The target was the sporulation inhibitor of replication protein SirA from Aquibacillus: MQKYTIFWVEEEFCYHYYYKSEILYRFFKEYMEQTSRRDLFSQFIYITRVLPYSKLLNHVQMCHKNELKLHMSGKKINIQKDGQYMELHLHKRYMTIYCQSVQVADALLFQPLKVFHPSFFIIENGSFNAGWITPMKKEVLL

The starting design was an 82-residue minibinder: DEDERILFVVEVVDDEGERVELIARGTERRFRRALPKIVRLLRRLLRGELTREEVYEEIQRDDPELEVFIEESPAERARRRR

Predicted starting complex, target first:
């Protein structure tokens, strides 16, 4: 199982940091590791957007022609299609995903997200891999 | 419009070419009032005399409605590697 964290970044910060994404990577890592720091939380709120899960999940389903099997339990969603599986953990301003492989996550979620909006930022947990969902030269997080 | 909230970018560079940047959103009036202190605080941050938390708190004390994002300085990054 591979783990990713996805943030929805405000467009002006996506534009400003498009070619300097390591600055955002280090900030998000710091934020996730130091959850008690009010200054980090305030800055996180400033640069990110609330995830519109109802609209987002409807969009993902439409991209898959309503063929996804979705099972929601609390703040968790299990997504299944054609033997592929992933689990989403929902937070207000980010989501954590657990997937069989990056290829599964890409097919089930990342490609639909790319169509939804260009400013999603993805971090592979447990590594230094991170990047924008819509790279100008297809910056895959592998 | 004087009440319109706009985005400001402040960059401070030292004699060695190290830099730190702050991005703020607020009215032009609030930004102009805060700018001299922001520049002094960023210089101190770049010199390692203050942390980002301390800089943020000083800015917020004077103007709690000014939204800011402060980049990790080279000095802060070097300390975190240890």
């Amino acid at each position: 199982m591979q783990k990713y964290t996805i943030f929805w970044v405000e467009e002006e910060f996506c534009y400003h940091y498009y070619y300097k994404s390591e600055i955002l990577y280090r900030f998000f890592k710091e934020y996730m590791e130091q959850t008690s720091r009010r200054d980090l939380f305030s800055q996180f709120i400033y640069i990110t957007r609330v995830l519109p899960y109802s609209k987002l999940l409807n969009h993902v389903q439409m991209c898959h022609k309503n063929e996804l099997k979705l099972h929601m339990s609390g703040k968790k969603i299990n997504i299944q299609k054609d033997g592929q599986y992933m689990e989403l953990h929902l937070h207000k301003r980010y989501m954590t995903i657990y997937c069989q492989s990056v290829q599964v996550a890409d097919a089930l979620l990342f490609q639909p997200l790319k169509v939804f909006h260009p400013s999603f930022f993805i971090i592979e947990n447990g590594s230094f891999n991170a990047g924008w969902i819509t790279p100008m030269k297809k910056e895959v997080l592998l | 419009d004087e009440d319109e909230r706009i985005l400001f970018v402040v960059e401070v560079v030292d004699d060695e070419g190290e830099r730190v940047e702050l991005i703020a959103r607020g009215t032009e009036r609030r930004f102009r009032r805060a700018l001299p202190k922001i520049v002094r605080l960023l210089r101190r941050l770049l010199r390692g005399e203050l942390t980002r938390e301390e800089v943020y708190e000083e800015i917020q004390r004077d103007d709690p409605e000014l939204e800011v994002f402060i980049e990790e300085s080279p000095a802060e990054r070097a300390r975190r590697r240890r």

The site on SirA was largely helical. Phe13, Tyr17, Phe27, Tyr46 and Ile47 formed a mostly aromatic patch, accompanied by polar and charged residues such as His16, Glu30, Arg37, Asp39 and Gln43. The binder met this surface with strands, loops and helices. All structures and outcomes were computed, and none was tested by experiment. Each variant was made from, and compared with, the parent, meaning the best design so far.

The first variant, L7F with F69H, pushed predicted binding sharply downward. Binder Leu7 had rested against target Glu12, and binder Phe69 against the aromatic patch. The variant could not be placed reliably on SirA. A smaller, more polar ring at 69 probably suited the patch poorly, although L7F may have contributed.

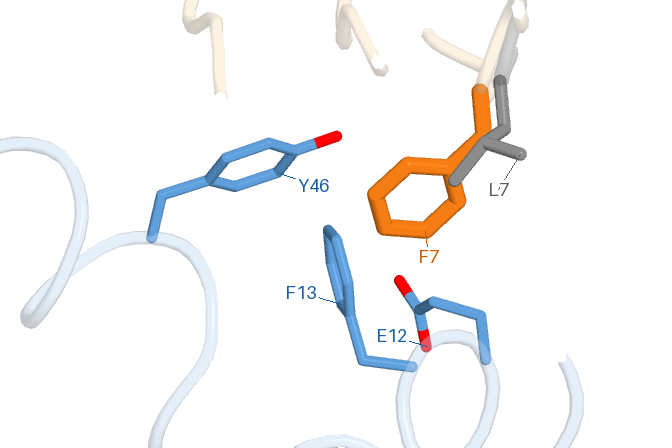
L7F is overlaid on the parent's pose near target Glu12, Phe13 and Tyr46, with the old side chain gray, the new one orange and target residues blue. Here and below, any dashes link polar atoms that lie close in one sampled model; the description keeps to bonds found in a majority of the models.

When V9P and Y56W were applied, binding was predicted to strengthen greatly. In the binder's second helix, Trp56 gave up the tyrosine's hydrogen bond to target Ser42 and its packing against Gln43, and lay across Arg38, Asp39 and Ser42. Loop residue Pro9, like the valine, only grazed target His16, while binder Leu7 and the Ile23 backbone gained contact with target Tyr46. The broader ring, a stiffer loop or both may have helped. This variant became the parent.

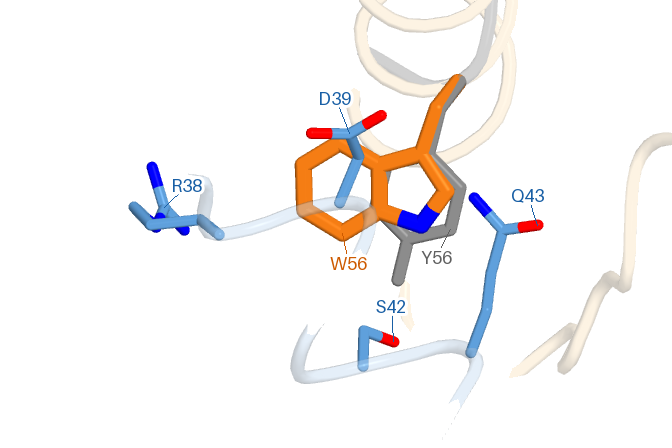
Y56W is shown with target Arg38, Asp39, Ser42 and Gln43.

The variant carrying R52Y and E67V was predicted to bind far more weakly than the parent. Binder Arg52, in the second helix, had formed a salt bridge with target Glu30, and Glu67, in the third strand, had leaned on target Tyr46. Tyrosine cannot supply that positive charge, but without a dependable model of the complex the cause remained uncertain.

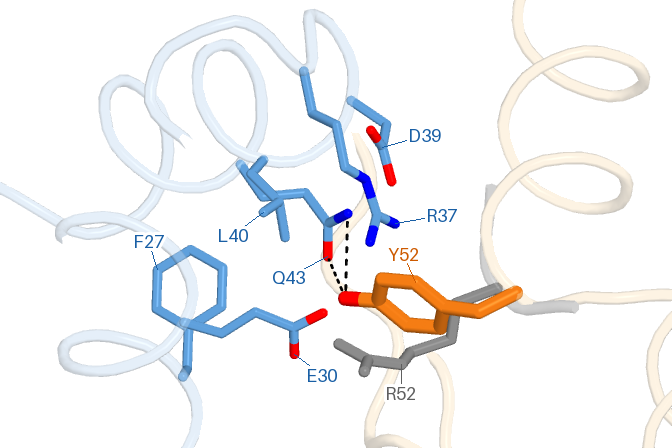
R52Y is shown among target residues including Phe27, Glu30, Arg37 and Asp39.

Together, E21D and R52A drove expected binding steeply downward. Binder Glu21, in the second strand, had hydrogen-bonded to target His16 and paired with Lys20, whereas the shorter aspartate scarcely reached the lysine. Ala52 lost the bridge to target Glu30. Either loss could have been costly.

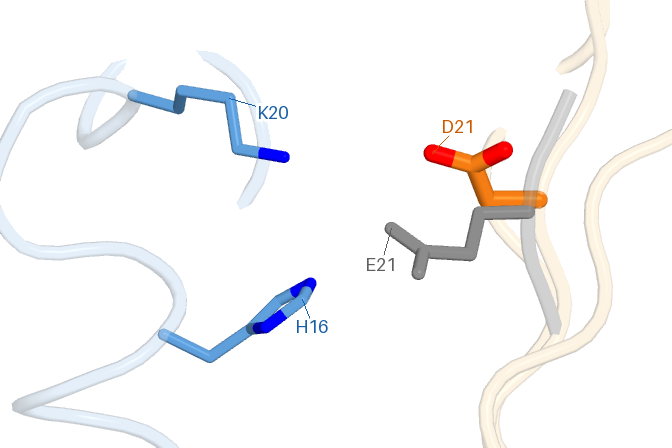
E21D is shown beside target His16 and Lys20.

With I23Y and R25Q applied, modeled binding weakened greatly. In the binder's second strand, Tyr23 still met target Phe13, His16 and Tyr17, but lost the isoleucine's backbone hydrogen bond to Tyr46. Loop residue Gln25 still packed and hydrogen-bonded with target Tyr46. Binder Leu7 left that tyrosine and Glu21 lost its bond to target His16, suggesting a disturbed fit.

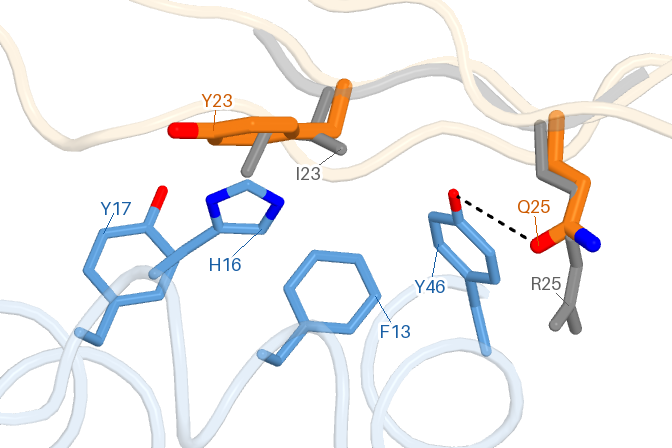
I23Y and R25Q are shown with target Phe13, His16, Tyr17 and Tyr46.

A variant combining E21G and W56N was computed to bind much more weakly than the parent. Binder Gly21 made no lasting contact, and Asn56 retained packing only with target Asp39. The backbone bond from binder Ile23 to target Tyr46 also disappeared. The smaller residues apparently left too much of the site uncovered.

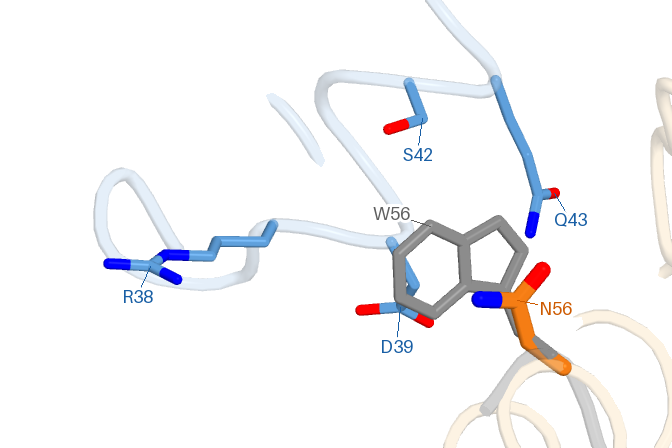
W56N is shown with target Arg38, Asp39, Ser42 and Gln43.

E11Y and I70L sent predicted binding far lower. Position 11, in the binder's first strand, had no stable contact before or after, and loop residue Leu70 preserved the backbone hydrogen bond to target Gln43. Binder Arg52 came near the similarly charged target Arg37, but the contacts did not clearly explain so large a decline.

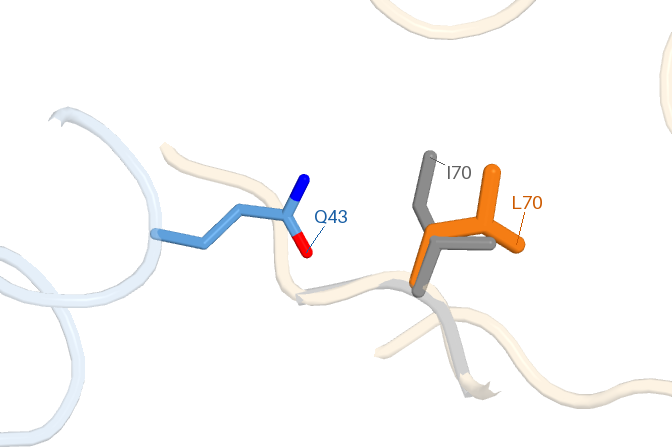
I70L is shown beside target Gln43.

When L7F and W56K were introduced, binding was expected to weaken severely. Binder Leu7 had touched target Glu12 and Tyr46, and Trp56 had covered target Arg38, Asp39 and Ser42. No trustworthy bound arrangement emerged. A flexible lysine may have been a poor replacement for the broad ring, though L7F was again not tested alone.

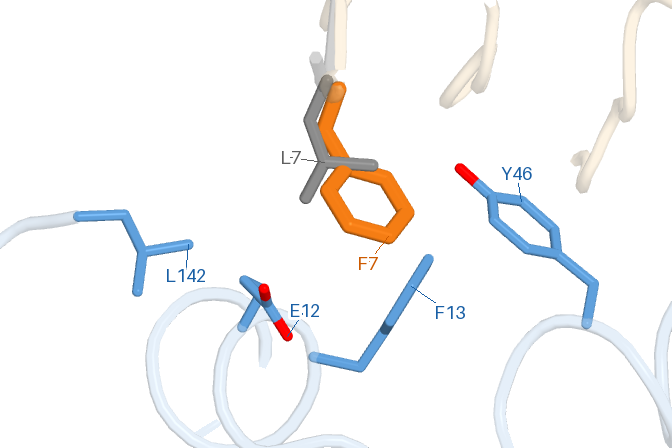
L7F is overlaid on the parent's pose near target Glu12, Phe13, Tyr46 and Leu142.

The V68W and E71K variant bound far more weakly than the parent in the prediction. Val68, in the binder's third strand, had only skimmed target Gln43 and Tyr46. Loop residue Glu71 had hydrogen-bonded to target Tyr17 and packed against it and target Ile23. Added bulk or reversed charge could have interfered, but the variant's placement was too uncertain to tell.

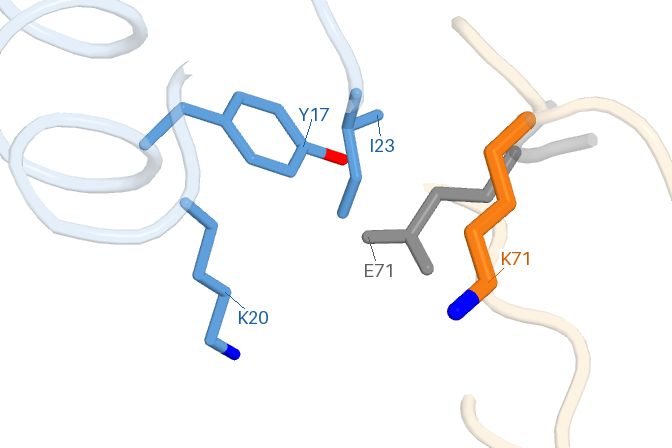
E71K is shown with target Tyr17, Lys20 and Ile23.

L7A with F69N pushed computed binding far downward. Binder Ala7 hardly reached target Glu12 and Tyr46. Asn69 gained hydrogen bonds to target Tyr17 and Gln43 but no longer packed against Tyr17 or Phe27, and binder Ile23 and Glu71 also lost interactions with target Tyr17. The new polar bonds seemingly could not repay the lost hydrophobic packing.

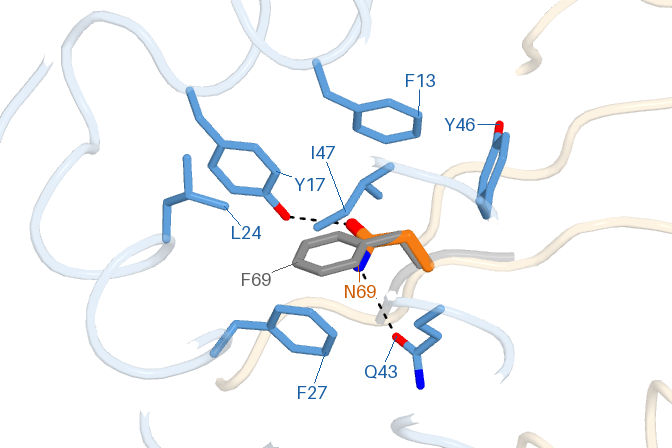
F69N is shown among target residues including Phe13, Tyr17, Phe27, Gln43 and Tyr46.

When E21D and E67P were applied, predicted binding persisted essentially unchanged. Binder Asp21 lost its hold on target His16 and Lys20, while Pro67 stayed against target Tyr46. Among other shifts, binder Arg25 gained a salt bridge to target Glu12, and Phe69 exchanged target Phe13 for Gln43. Gains may have offset losses, and the parent was retained.

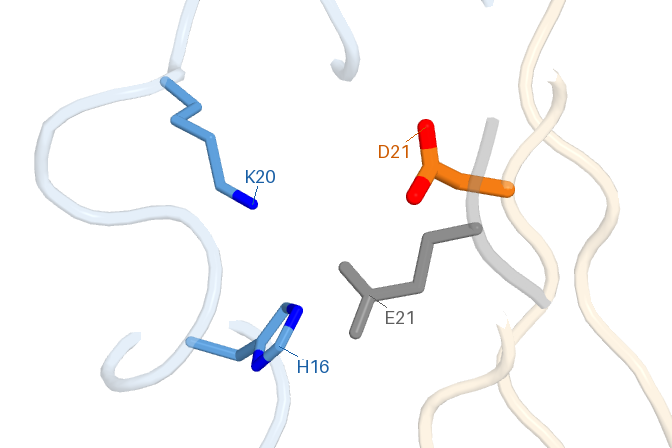
E21D is shown with target His16 and Lys20.

The variant with P9S and E67M was expected to bind more weakly than the parent. Binder Ser9 still brushed target His16, and Met67 still lay against target Tyr46. However, binder Leu7 and Ile23 lost their contacts with that tyrosine, perhaps because removing the proline loosened the loop.

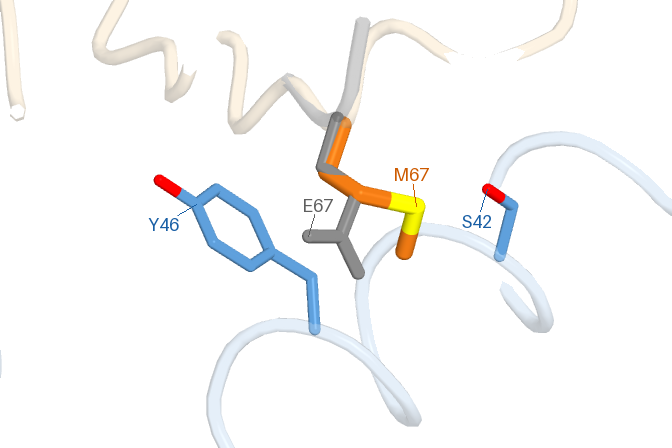
E67M is shown beside target Ser42 and Tyr46.

L7G and E71W moved modeled binding steeply downward. Binder Gly7 surrendered the leucine's packing, whereas Trp71 kept a hydrogen bond to target Tyr17 and added packing against Lys20. Binder Glu21 gained a bond to target Tyr17 but lost its bridge to Lys20. The large ring may have competed for the lysine, or glycine may have slackened the loop.

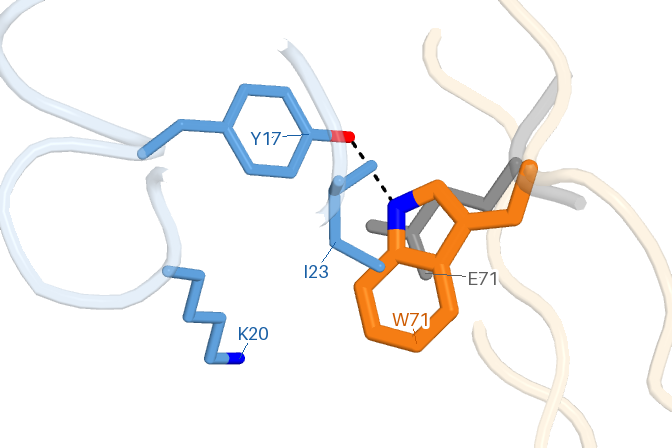
E71W is shown with target Tyr17, Lys20 and Ile23.

Once A24P and E28P were applied, binding was predicted to strengthen. Pro24, in the binder's second strand, only grazed target Tyr46, and Pro28, in the first helix, made no steady contact, just like their predecessors. Binder Pro9 now packed against target His16 and Arg25 paired with target Glu12, while Leu7 left target Tyr46. Proline restricts the backbone, so the benefit may have been indirect. This variant became the parent.

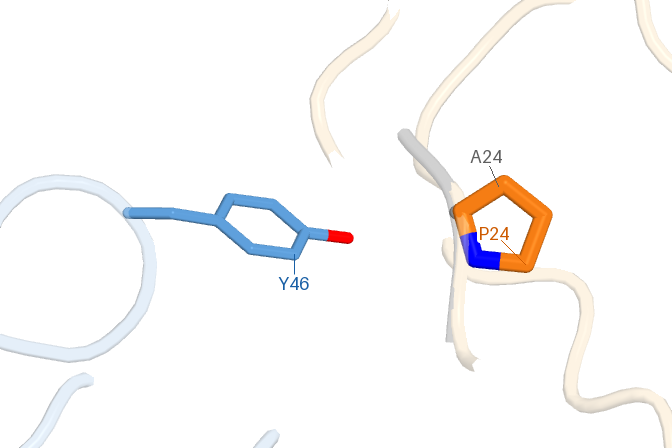
A24P is shown beside target Tyr46.

The next variant, E67I with E71P, was computed to bind more strongly than its parent. Binder Ile67 presented a branched hydrocarbon to target Tyr46, plausibly a better partner for the ring than glutamate. Pro71 gave up the hydrogen bond to target Tyr17 and most of its packing. Binder Arg5, Leu7 and the Pro24 backbone gained contacts with target Glu12, His16 and Tyr46, respectively, while binder Glu21 lost its salt bridge. Neither substitution could be credited alone, and both passed into the new parent.

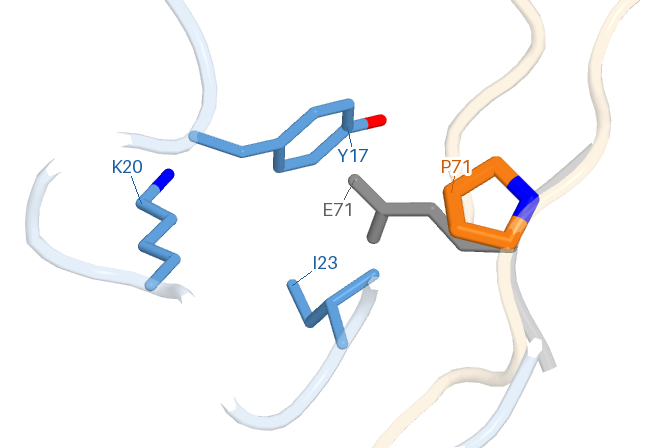
E71P is shown with target Tyr17, Lys20 and Ile23.

E21D with I67V pushed expected binding sharply downward. Binder Glu21 had hydrogen-bonded to target His16 and Tyr17, which aspartate scarcely reached. Val67 still met target Tyr46, but binder Leu7 left target His16. Since E21D had been tolerated alongside E67P, any cost of shortening it probably depended on the surrounding sequence.

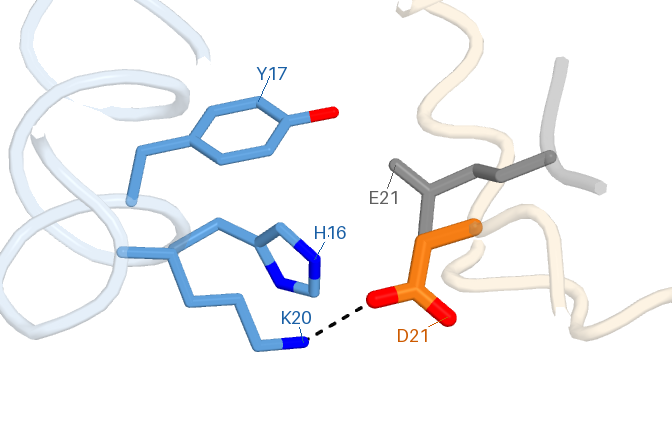
E21D is shown with target His16, Tyr17 and Lys20.

When I23Y and P71L were applied, predicted binding weakened greatly. Binder Ile23 had fitted against target Phe13 and Tyr17, whereas Pro71 had made only glancing contact. The variant had no reliable placement. Both variants containing Tyr23 fared badly, suggesting crowding, although neither isolated it.

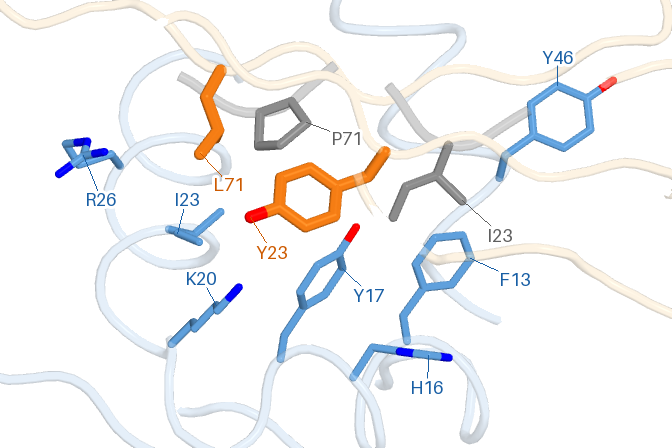
I23Y and P71L are shown among target residues including Phe13, His16, Tyr17 and Ile23.

The I67H and E72Q variant was modeled as binding more weakly than the parent. Binder His67 remained against target Tyr46, and loop residue 72 stayed at the margin near target Arg26. The backbone bond to target Tyr46 shifted from binder Pro24 to Ile23, and Phe69 left target Gln43. Histidine may have matched the ring less well than isoleucine did.

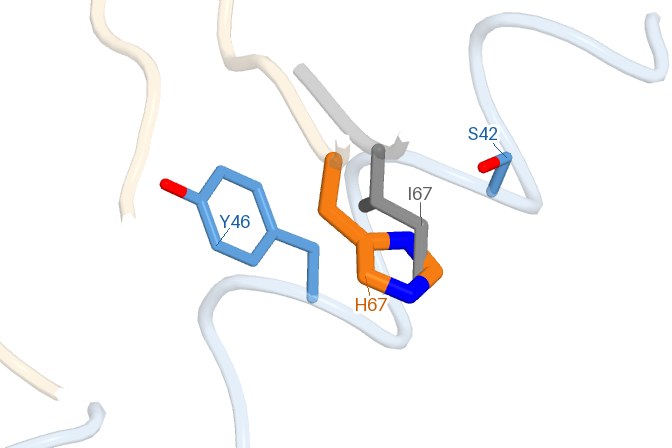
I67H is shown beside target Ser42 and Tyr46.

R52G and E53D drove computed binding far downward. Binder Arg52 and Glu53 had formed salt bridges with target Glu30 and Arg37, respectively. No convincing complex was obtained. Glycine removes a charge, aspartate shortens the reach of another, and both favor helices less, so pairing and helix stability may each have suffered.

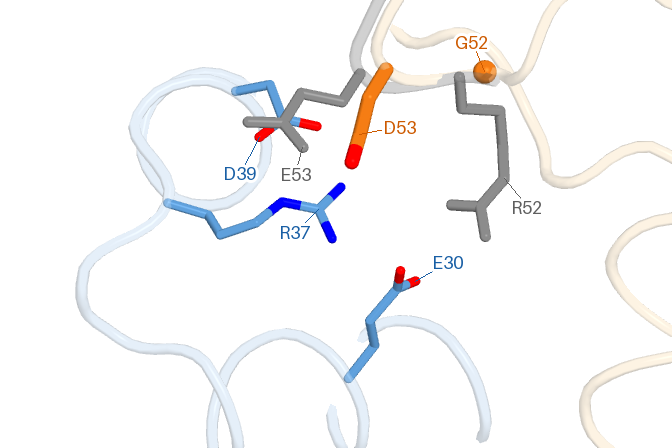
R52G and E53D are overlaid on the parent's pose near target Glu30, Arg37 and Asp39.

The best design carried V9P, A24P, E28P, Y56W, E67I and E71P. Its interface was modeled with confidence, and it was predicted to bind far more strongly than the starting design.

Its sequence was: DEDERILFPVEVVDDEGERVELIPRGTPRRFRRALPKIVRLLRRLLRGELTREEVWEEIQRDDPELIVFIPESPAERARRRR

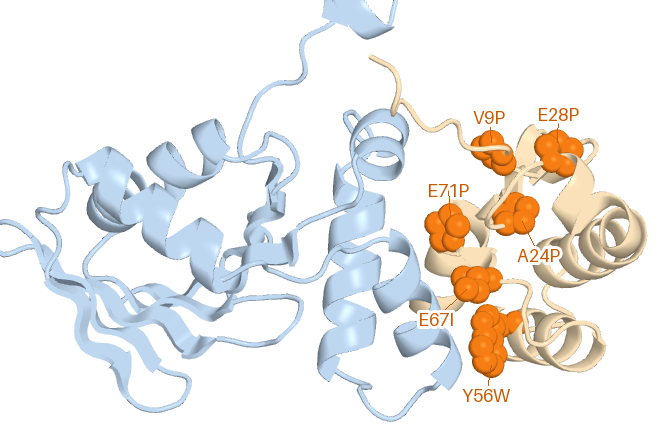
The final complex is shown with the target pale blue, the binder pale orange and side chains that differ from the start as orange spheres.

The predictions favored a binder with a hydrophobic center: phenylalanine at 69 on SirA's aromatic patch, isoleucine at 23 against target Phe13 and Tyr17, leucine at 7 nearby, and isoleucine at 67 against target Tyr46. Backbone hydrogen bonds joined binder positions 24 and 25 to target Tyr46, and position 70 to target Gln43. Around this center, the favored design placed a broad aromatic ring at 56 and long charged side chains at 21, 52 and 53, with Glu21 reaching target His16 and Tyr17, Arg52 reaching target Glu30, and Glu53 reaching target Arg37. Prolines accompanied the gains at binder positions 9, 24, 28 and 71, where they made little direct contact in the final model.

Because substitutions came in pairs, these individual preferences remained inferences. The predictions argued against polar replacements at binder positions 56 and 69, loss of the arginine at 52, tyrosine at 23, and either shrinking or enlarging the leucine at 7.